# Shaping a minibinder against the lytic transglycosylase PilT

The starting design is a 93-residue minibinder that lays its β-strands across the helices of PilT, a lytic transglycosylase from Gammaproteobacteria. All structures and effects described here come from computation rather than experiment.

Target sequence: MNKLSVLMLWFPFPVFAFCFDEAGNHYNVSSDLLRAIATVESNLNPNAINENKNNVGEVVSSDYGLMQINSIWFDKLSDFNVNDQNVYDPCFNVSLGAWVLSANFASHGYNWNSVGAYNAGFSKRTETARKIYIQKVQSVYYSQNVK

Starting design: MKVKGDAVLKNGIIYAELEIESDSGNRYKAMAIVPPKKASNVQALLADKNDPNSLPKFVPMRVEVDDDGYATVTFVLPDGEEVEATVKYRVED

Co-folded model of the target and the binder:
Amino acid sequence: MNKLSVLMLWFPFPVFAFCFDEAGNHYNVSSDLLRAIATVESNLNPNAINENKNNVGEVVSSDYGLMQINSIWFDKLSDFNVNDQNVYDPCFNVSLGAWVLSANFASHGYNWNSVGAYNAGFSKRTETARKIYIQKVQSVYYSQNVK
Amino acid sequence: MKVKGDAVLKNGIIYAELEIESDSGNRYKAMAIVPPKKASNVQALLADKNDPNSLPKFVPMRVEVDDDGYATVTFVLPDGEEVEATVKYRVED
Repeated sequence: MNKLSVLMLWFPFPVFAFCFDEAGNHYNVSSDLLRAIATVESNLNPNAINENKNNVGEVVSSDYGLMQINSIWFDKLSDFNVNDQNVYDPCFNVSLGAWVLSANFASHGYNWNSVGAYNAGFSKRTETARKIYIQKVQSVYYSQNVK
Repeated sequence: MKVKGDAVLKNGIIYAELEIESDSGNRYKAMAIVPPKKASNVQALLADKNDPNSLPKFVPMRVEVDDDGYATVTFVLPDGEEVEATVKYRVED
């Protein structure tokens, strides 16, 4: 157990750090899709953080890691040992994102609208933002699958 | 083994939480997002409550949902013990 953890730290290759194939298999979600979302969300930077501010410049939430997990989830997940330190773990972050995305697919079908809702939700008020997000993810997703 | 569960069906998805005390005395809390049909490839978020600094893990689980408002979940804890629990879910609009 501990020796495998040390070996993984010793190998800095991104594949082990990010776990897209593993998370995709576990949640029945395309690993290429998860990779495309992480590219759009964080440019594949496992240490990414972005602050969301209200109209007076106050931070109201933050987005963390590869899949940009929003801190509003911490109210729900604090009982499950999730916090603003361990959410950065690349495999855990990707797994959380895949888990959220799989719920969108379960409730609204396996389609691009459910992918867009990862960022913008399903409401009619966010339709424009959702479509823009879909186009960004599609651009990355199909470039990965060319050739 | 002691298992306490709470579950709700909301917007076509079952959200389940479990509190688990294994026969070995290990305590866990699990959360699952489950479609309202039979699923053998669901992952549960599992936190070790004896080690609150540890990163929670996703563990495979099997779920069977019946028409009477029950979900039966089956999975293996990190200590090797098997869980089989039946949880009544309520419907929330």

The binder's Met31, Ile33, Leu45 and Phe58 gather around the target's Trp99, with Phe80 and Phe92 extending that aromatic surface. At the edges, binder Lys29 pairs with target Asp79, and a binder loop hydrogen-bonds to target Asn81. Each mutant is made from, and compared with, the working design, the best one up to that point. Mutations always refer to the binder.

## Q43T, A47N and F58T

Do Q43T, A47N and F58T make a better or a worse binder?

Prediction: A much worse one, with no reliable placement on the target. These strand positions originally touch target His26 and Tyr27 (Gln43), Phe80 and Asn81 (Ala47), and Tyr27, Phe92, Ser95, Leu96 and Trp99 (Phe58). Small polar replacements may leave that surface poorly covered.

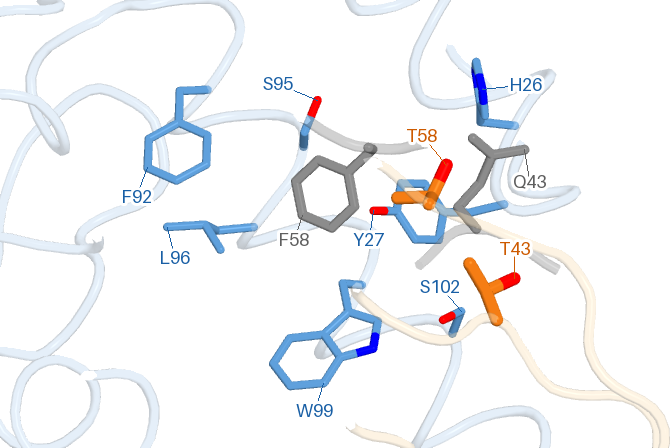
F58T and Q43T near target His26, Tyr27, Phe92 and Trp99, with old side chains gray, new ones orange and target residues blue. Only one of the repeated predictions is pictured each time, with dashes for its possible hydrogen bonds; the text follows the consensus of the predictions, so the two can differ.

## A71V

What happens to binding in the A71V mutant?

Prediction: It likely goes up. Neither alanine nor valine at this strand position keeps contact with the target, and binder Glu17 loses its touch on target Phe80, so contacts do not explain the gain. Valine favors β-strands and may steady the fold. A71V enters the working design.

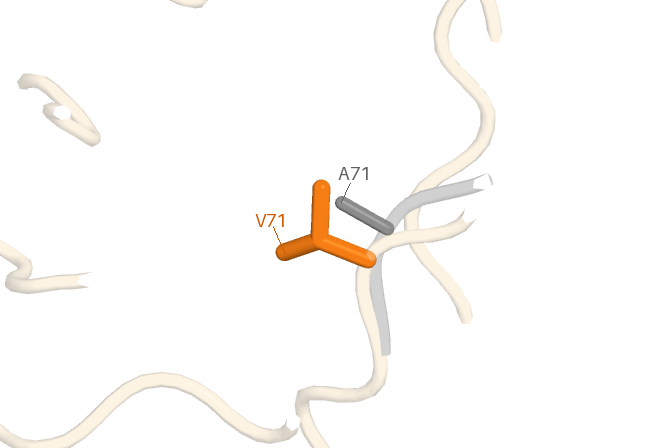
A71V, with no target residue near enough to draw.

## L55K and P56S

Does combining L55K with P56S improve binding?

Prediction: No, it is a large regression. In the binder's loop, Lys55 keeps leucine's contacts with target Asn86 and Phe92 and forms a salt bridge with Asp89. Ser56 trades proline's contacts with target Asn81, Val82 and Phe92 for a backbone hydrogen bond and a contact at Phe80. The new polar bonds may not repay the loss of proline's rigidity and fit.

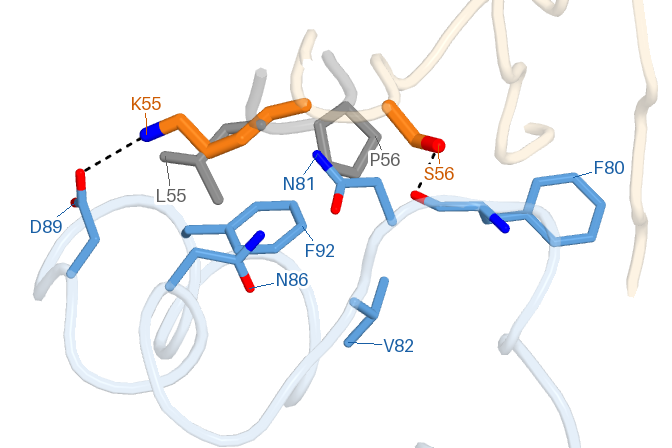
L55K and P56S beside target Phe80, Asn81, Asp89 and Phe92.

## M31R and F58Y

Consider M31R with F58Y. Does the pair raise, lower or preserve binding?

Prediction: It lowers binding sharply, leaving no trustworthy model of the complex. Binder Met31 lies against target Lys76, Phe80 and Trp99, so arginine would bring positive charge to a greasy spot beside a lysine. Tyrosine adds a hydroxyl to the closely surrounded Phe58 site. Either could be costly.

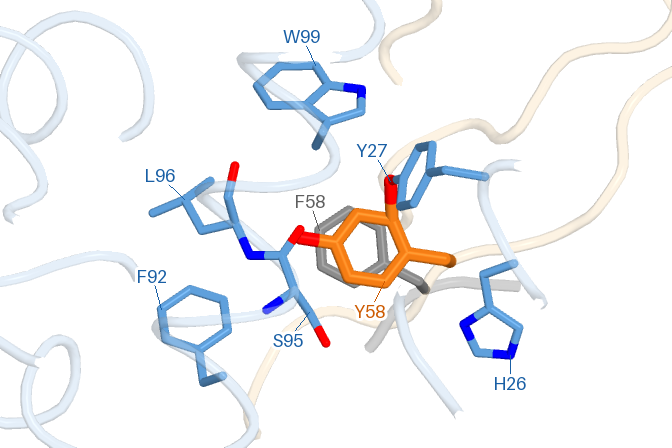
F58Y among target Tyr27, Phe92, Ser95, Leu96 and Trp99.

## L45M, D48S and K49L

Is the binder better or worse with L45M, D48S and K49L?

Prediction: Far worse, and its position becomes uncertain. Binder Leu45 normally meets target Phe80, Phe92 and Trp99, while the Asp48 backbone bonds to target Asn81. Binder Lys49 hydrogen-bonds to Asn81 and the Asp79 backbone, which a leucine side chain cannot do. Both center and rim may suffer.

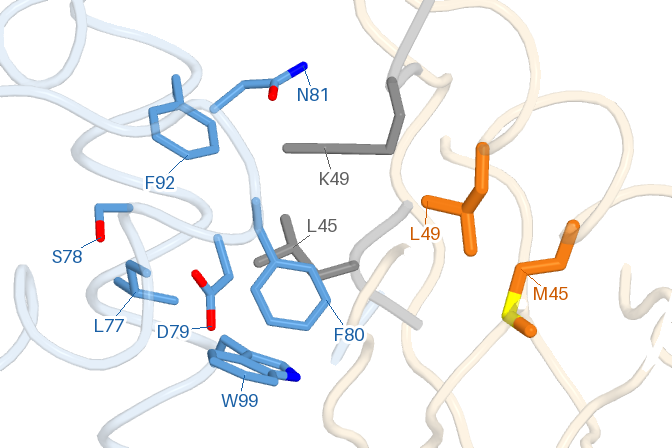
L45M and K49L laid onto the earlier design's pose, near target Asp79, Phe80, Asn81 and Trp99.

## I13Y, K49E and P52D

How does binding respond to I13Y, K49E and P52D?

Prediction: It likely goes down. Binder Tyr13 keeps isoleucine's contact with target Ser107 and adds hydrogen bonds to Asn104, and Asp52 gains a backbone bond to target Asn81. Glu49, however, gives up lysine's bonds to target Asp79 and Asn81. Extra negative charge near Asp79 may outweigh the additions.

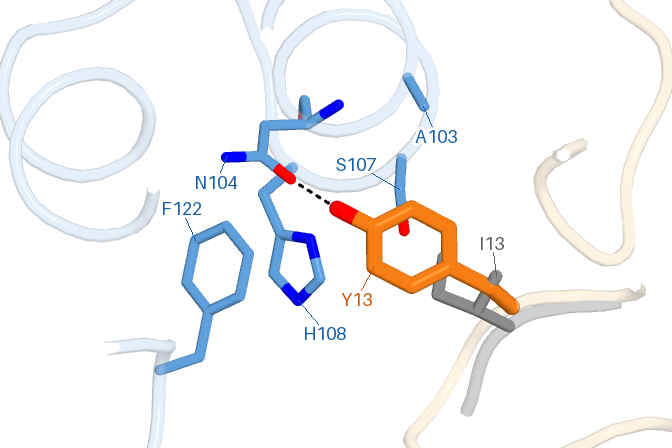
I13Y near target Ala103, Asn104 and Ser107, with the old binder laid onto the new pose.

## I33V and L55F

Is the mutant carrying I33V and L55F an improvement?

Prediction: No, a major regression. Binder Val33 still meets target Trp99 and Ala103, and Phe55 still meets Asn86, Asp89 and Phe92. Binder Leu45 loses target Phe92 but gains Leu77. Such similar contacts leave the size of the drop unexplained.

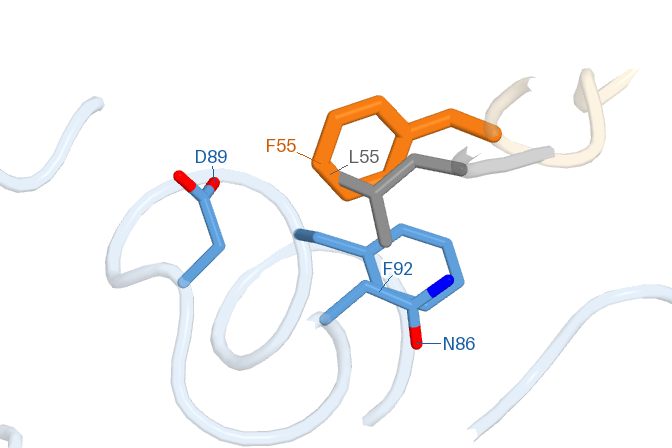
L55F beside target Asn86, Asp89 and Phe92.

## I33F and F58M

Take I33F with F58M. Is binding raised, lowered or preserved?

Prediction: Roughly preserved. Binder Phe33 adds target Trp73 to isoleucine's partners, while Met58 keeps the old ring's partners except Phe92. Both remain hydrophobic, which may be why the pair is tolerated. The working design does not change.

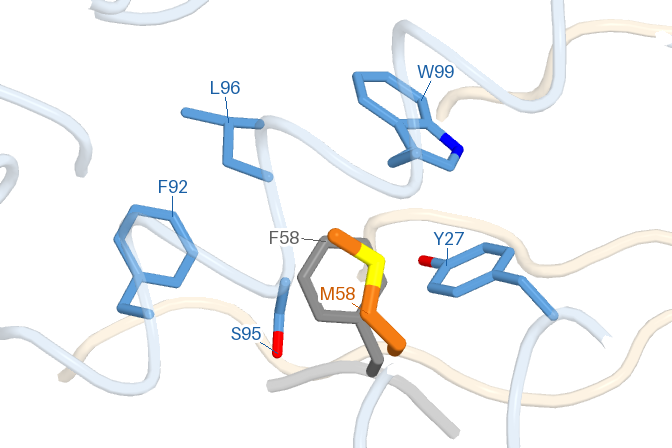
F58M among target Tyr27, Phe92, Leu96 and Trp99.

## E17Y and K29G

Would E17Y and K29G give a better or a worse binder?

Prediction: A worse one. Two salt bridges from neighboring binder strands disappear, Glu17 to target Lys76 and Lys29 to target Asp79. Tyr17 leans on target Phe80 instead, and Gly29 only grazes it. Lost charge pairing is a plausible cause, and glycine may also loosen the strand.

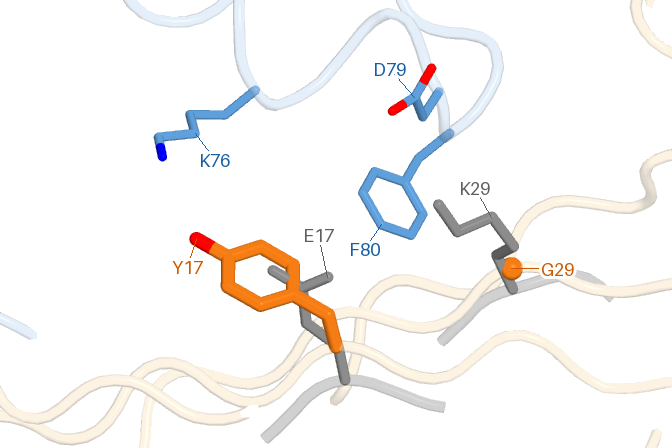
E17Y and K29G facing target Lys76, Asp79 and Phe80.

## L45A, D51Y and F58Y

What becomes of binding with L45A, D51Y and F58Y?

Prediction: It likely falls steeply, and no dependable bound arrangement emerges. Alanine would leave a gap where binder Leu45 meets the target's aromatic rings, and D51Y alters a loop residue whose backbone bonds to target Asn81. F58Y again accompanies a collapse, though it is not tested alone.

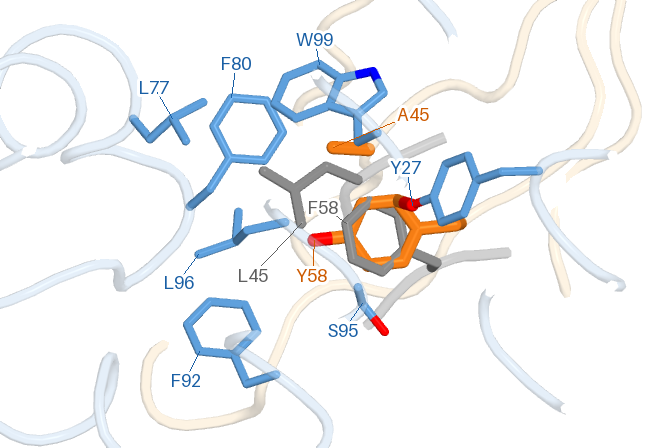
F58Y and L45A near target Tyr27, Phe80, Phe92 and Trp99.

## A30F, I33F and P52Y

Do A30F, I33F and P52Y together improve binding?

Prediction: No, they weaken it. Binder Phe33 again reaches target Trp73, and Phe30, like alanine, only brushes target Phe80. Tyr52 gains a backbone bond to target Asn81, but binder Ala47 and Asp48 lose their hold on it. Since I33F appeared in a neutral mutant, the other two rings are the likelier burden.

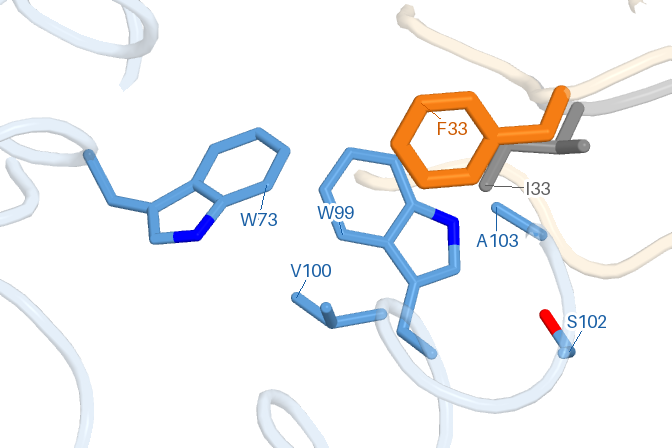
I33F beside target Trp73, Trp99 and Ala103.

## M31L and P52G

Consider M31L with P52G. Does binding rise, fall or hold?

Prediction: It rises. Binder Leu31 keeps target Phe80 and Trp99 while releasing Lys76, and binder Glu17 regains Phe80. Gly52, like proline, hardly reaches target Asn81. Leucine may sit more neatly between the rings, or glycine may relax the loop. Both join the working design.

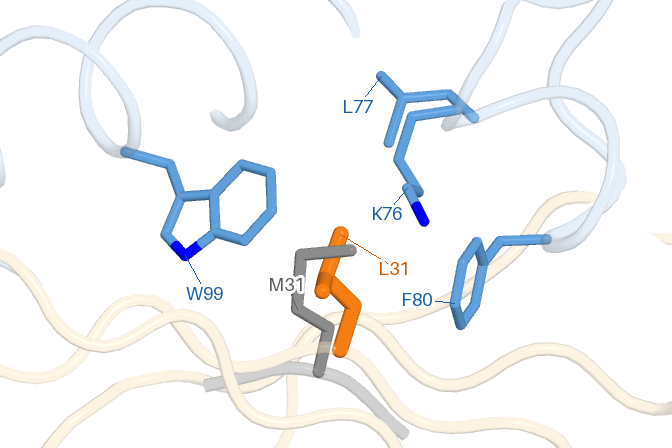
M31L near target Lys76, Phe80 and Trp99.

## Y15F, S24K and Q43E

Is a binder with Y15F, S24K and Q43E better or worse?

Prediction: Worse. Binder Glu43 gains a hydrogen bond to target His26 and keeps glutamine's Tyr27 contact and backbone bond to Trp99. Binder positions 15 and 24 make no lasting target contact before or after. Apart from binder Glu17 leaving target Phe80, the contacts offer little explanation.

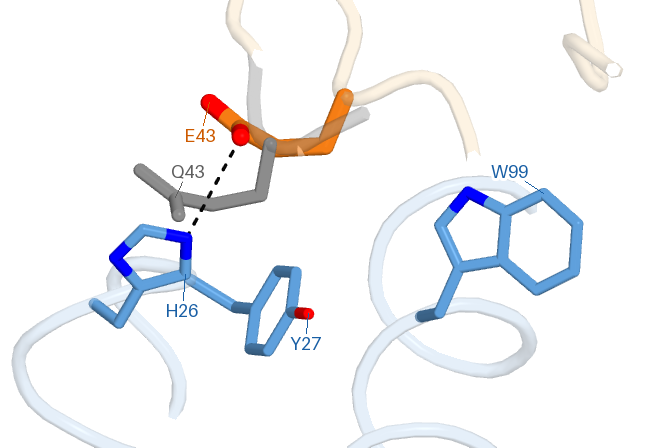
Q43E beside target His26, Tyr27 and Trp99.

## Y15F and L55Y

Where does binding go with Y15F and L55Y?

Prediction: Likely down, by a wide margin. Binder Tyr55 touches target Asn86 and Asp89 but misses Phe92, which leucine reached, and binder Pro56 loses target Val82. Phe15 stays clear of the target. Y15F recurs in a weaker mutant, so its missing hydroxyl may matter indirectly.

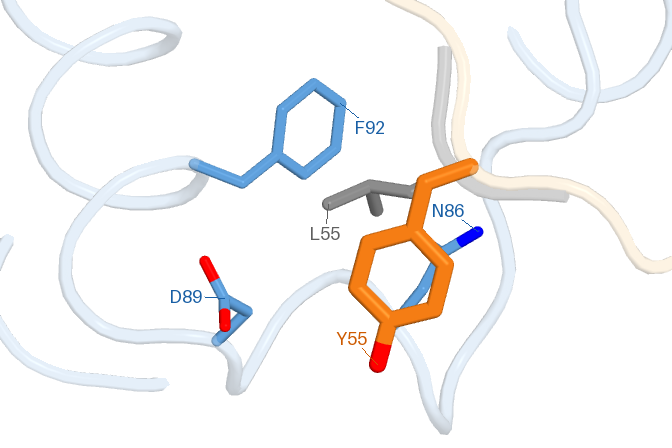
L55Y near target Asn86, Asp89 and Phe92.

## I13A, Q43I and D48E

Does the I13A, Q43I and D48E mutant represent an improvement?

Prediction: No, a severe regression. Binder Ala13 retains only target Ser107, Ile43 offers a nonpolar side chain to target His26 and Tyr27, and Glu48 loses the backbone bond to target Asn81. Other loop residues take up Asn81, but binder Glu17 loses its salt bridge to target Lys76. Several scattered losses may add up.

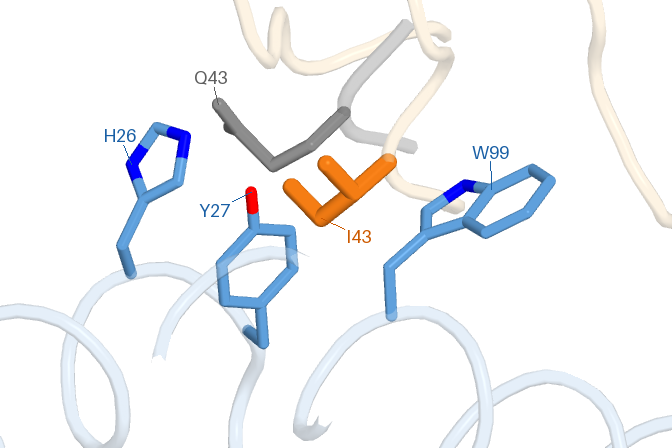
Q43I against target His26, Tyr27 and Trp99.

## I13Q, Q43E and L55Y

Now take I13Q, Q43E and L55Y. Do they raise, lower or preserve binding?

Prediction: They raise it. Where isoleucine merely touched target Ala106 and Ser107, binder Gln13 hydrogen-bonds to Asn104 and Ser107 and reaches Phe122. Glu43 bonds to both target His26 and Tyr27. Tyr55 bonds to target Asp89 and this time keeps Phe92, while binder Tyr15 and Ile33 gain target Trp73.

Q43E and L55Y each appeared in a weaker mutant alongside Y15F, so their value may depend on keeping Tyr15 or adding Gln13. All three mutations pass into the working design.

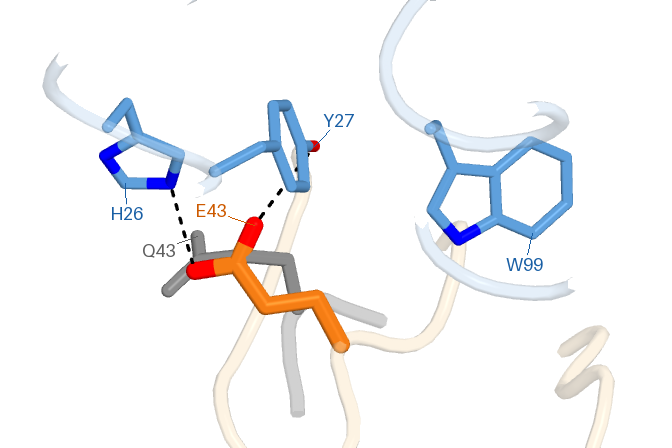
Q43E with target His26, Tyr27 and Trp99.

## Q13S, E43M and F58W

Do Q13S, E43M and F58W leave the binder better or worse?

Prediction: Worse. Binder Ser13 loses glutamine's hydrogen bonds and only skims target Ser107, and Met43 gives up the bonds to target His26 and Tyr27. Trp58 keeps phenylalanine's partners and adds a bond to Tyr27, apparently too little to offset the losses.

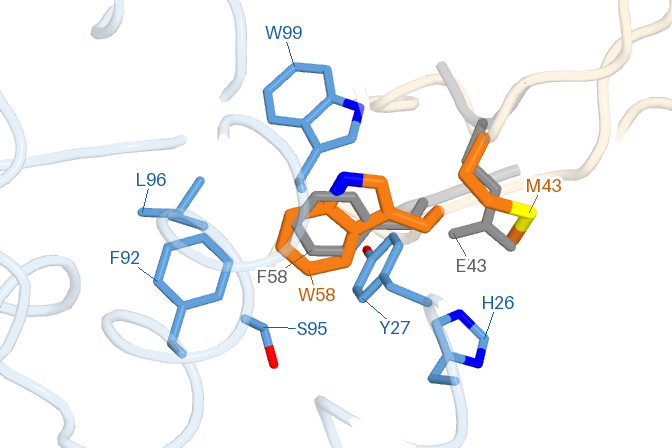
F58W and E43M near target His26, Tyr27, Phe92 and Trp99.

## Y15L, K29R and Y55E

What happens to binding with Y15L, K29R and Y55E?

Prediction: It likely stays put. Binder Leu15 keeps target Trp73 and adds Lys76, and Arg29 preserves the salt bridge to target Asp79. Glu55 still touches target Phe92 but replaces a hydrogen bond to Asp89 with a like-charge encounter. That cost may be small or offset by the other mutations. None is carried forward.

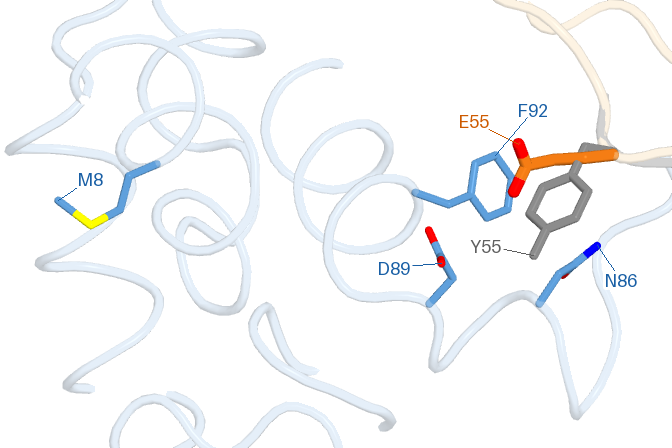
Y55E near target Asn86, Asp89 and Phe92.

## F75A

Does F75A improve binding to the target?

Prediction: No, binding is about the same. This binder strand position has no persistent target contact as phenylalanine or alanine, which may explain the indifference. The working design keeps Phe75.

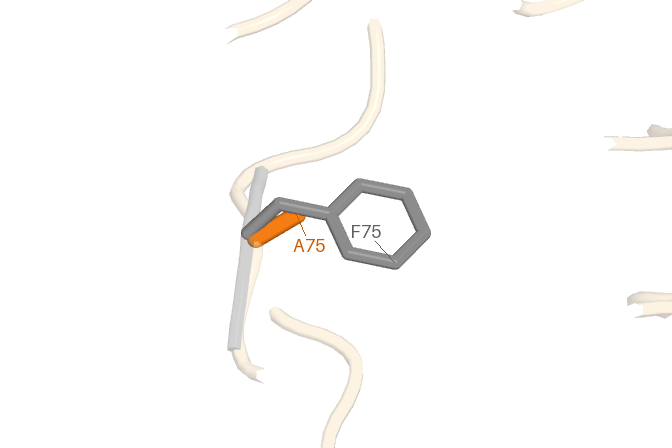
F75A, with no target residue close enough to show.

## What this target wants from a binder

The best design overall carries I13Q, M31L, Q43E, P52G, L55Y and A71V. It is predicted to bind far better than the starting design, with a confidently modelled interface.

Final design: MKVKGDAVLKNGQIYAELEIESDSGNRYKALAIVPPKKASNVEALLADKNDGNSYPKFVPMRVEVDDDGYVTVTFVLPDGEEVEATVKYRVED

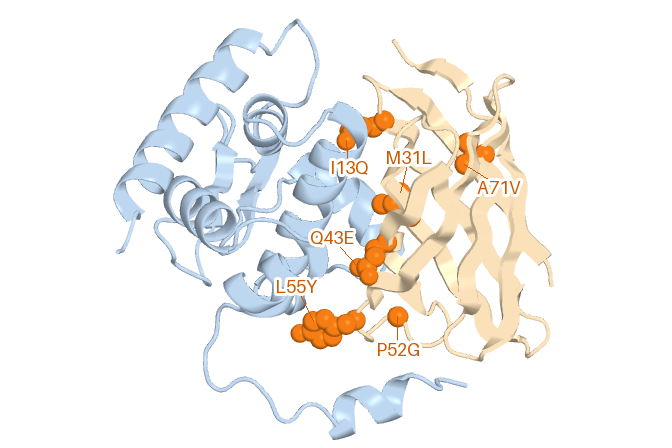
The whole final complex, with the target pale blue, the binder pale orange and side chains that differ from the start as orange spheres.

The predictions favor a hydrophobic center, with binder Leu31, Ile33, Leu45 and Phe58 covering target Phe80, Phe92, Leu96 and Trp99. Phenylalanine at 33 with methionine at 58 is tolerated. Mutants that include arginine at 31, alanine at 45, or threonine or tyrosine at 58 fare very badly.

Around that center, the predictions favor matched polar partners: binder Gln13 for target Asn104 and Ser107, Glu43 for His26 and Tyr27, Glu17 for Lys76, and lysine or arginine at 29 for Asp79. In the binder's loop, they favor Lys49 and backbone bonds to target Asn81, with Pro56 against Phe92. Binder Tyr55 suits target Asp89 and Phe92 in the final combination, though that position depends on context.

The changes to avoid, by these predictions, are those that hollow out the center, strip the rim of its salt bridges or remove Lys49, and possibly Y15F. Most mutations come in groups, so these preferences are inferences, and the predicted gain from A71V suggests that positions away from the target deserve attention too.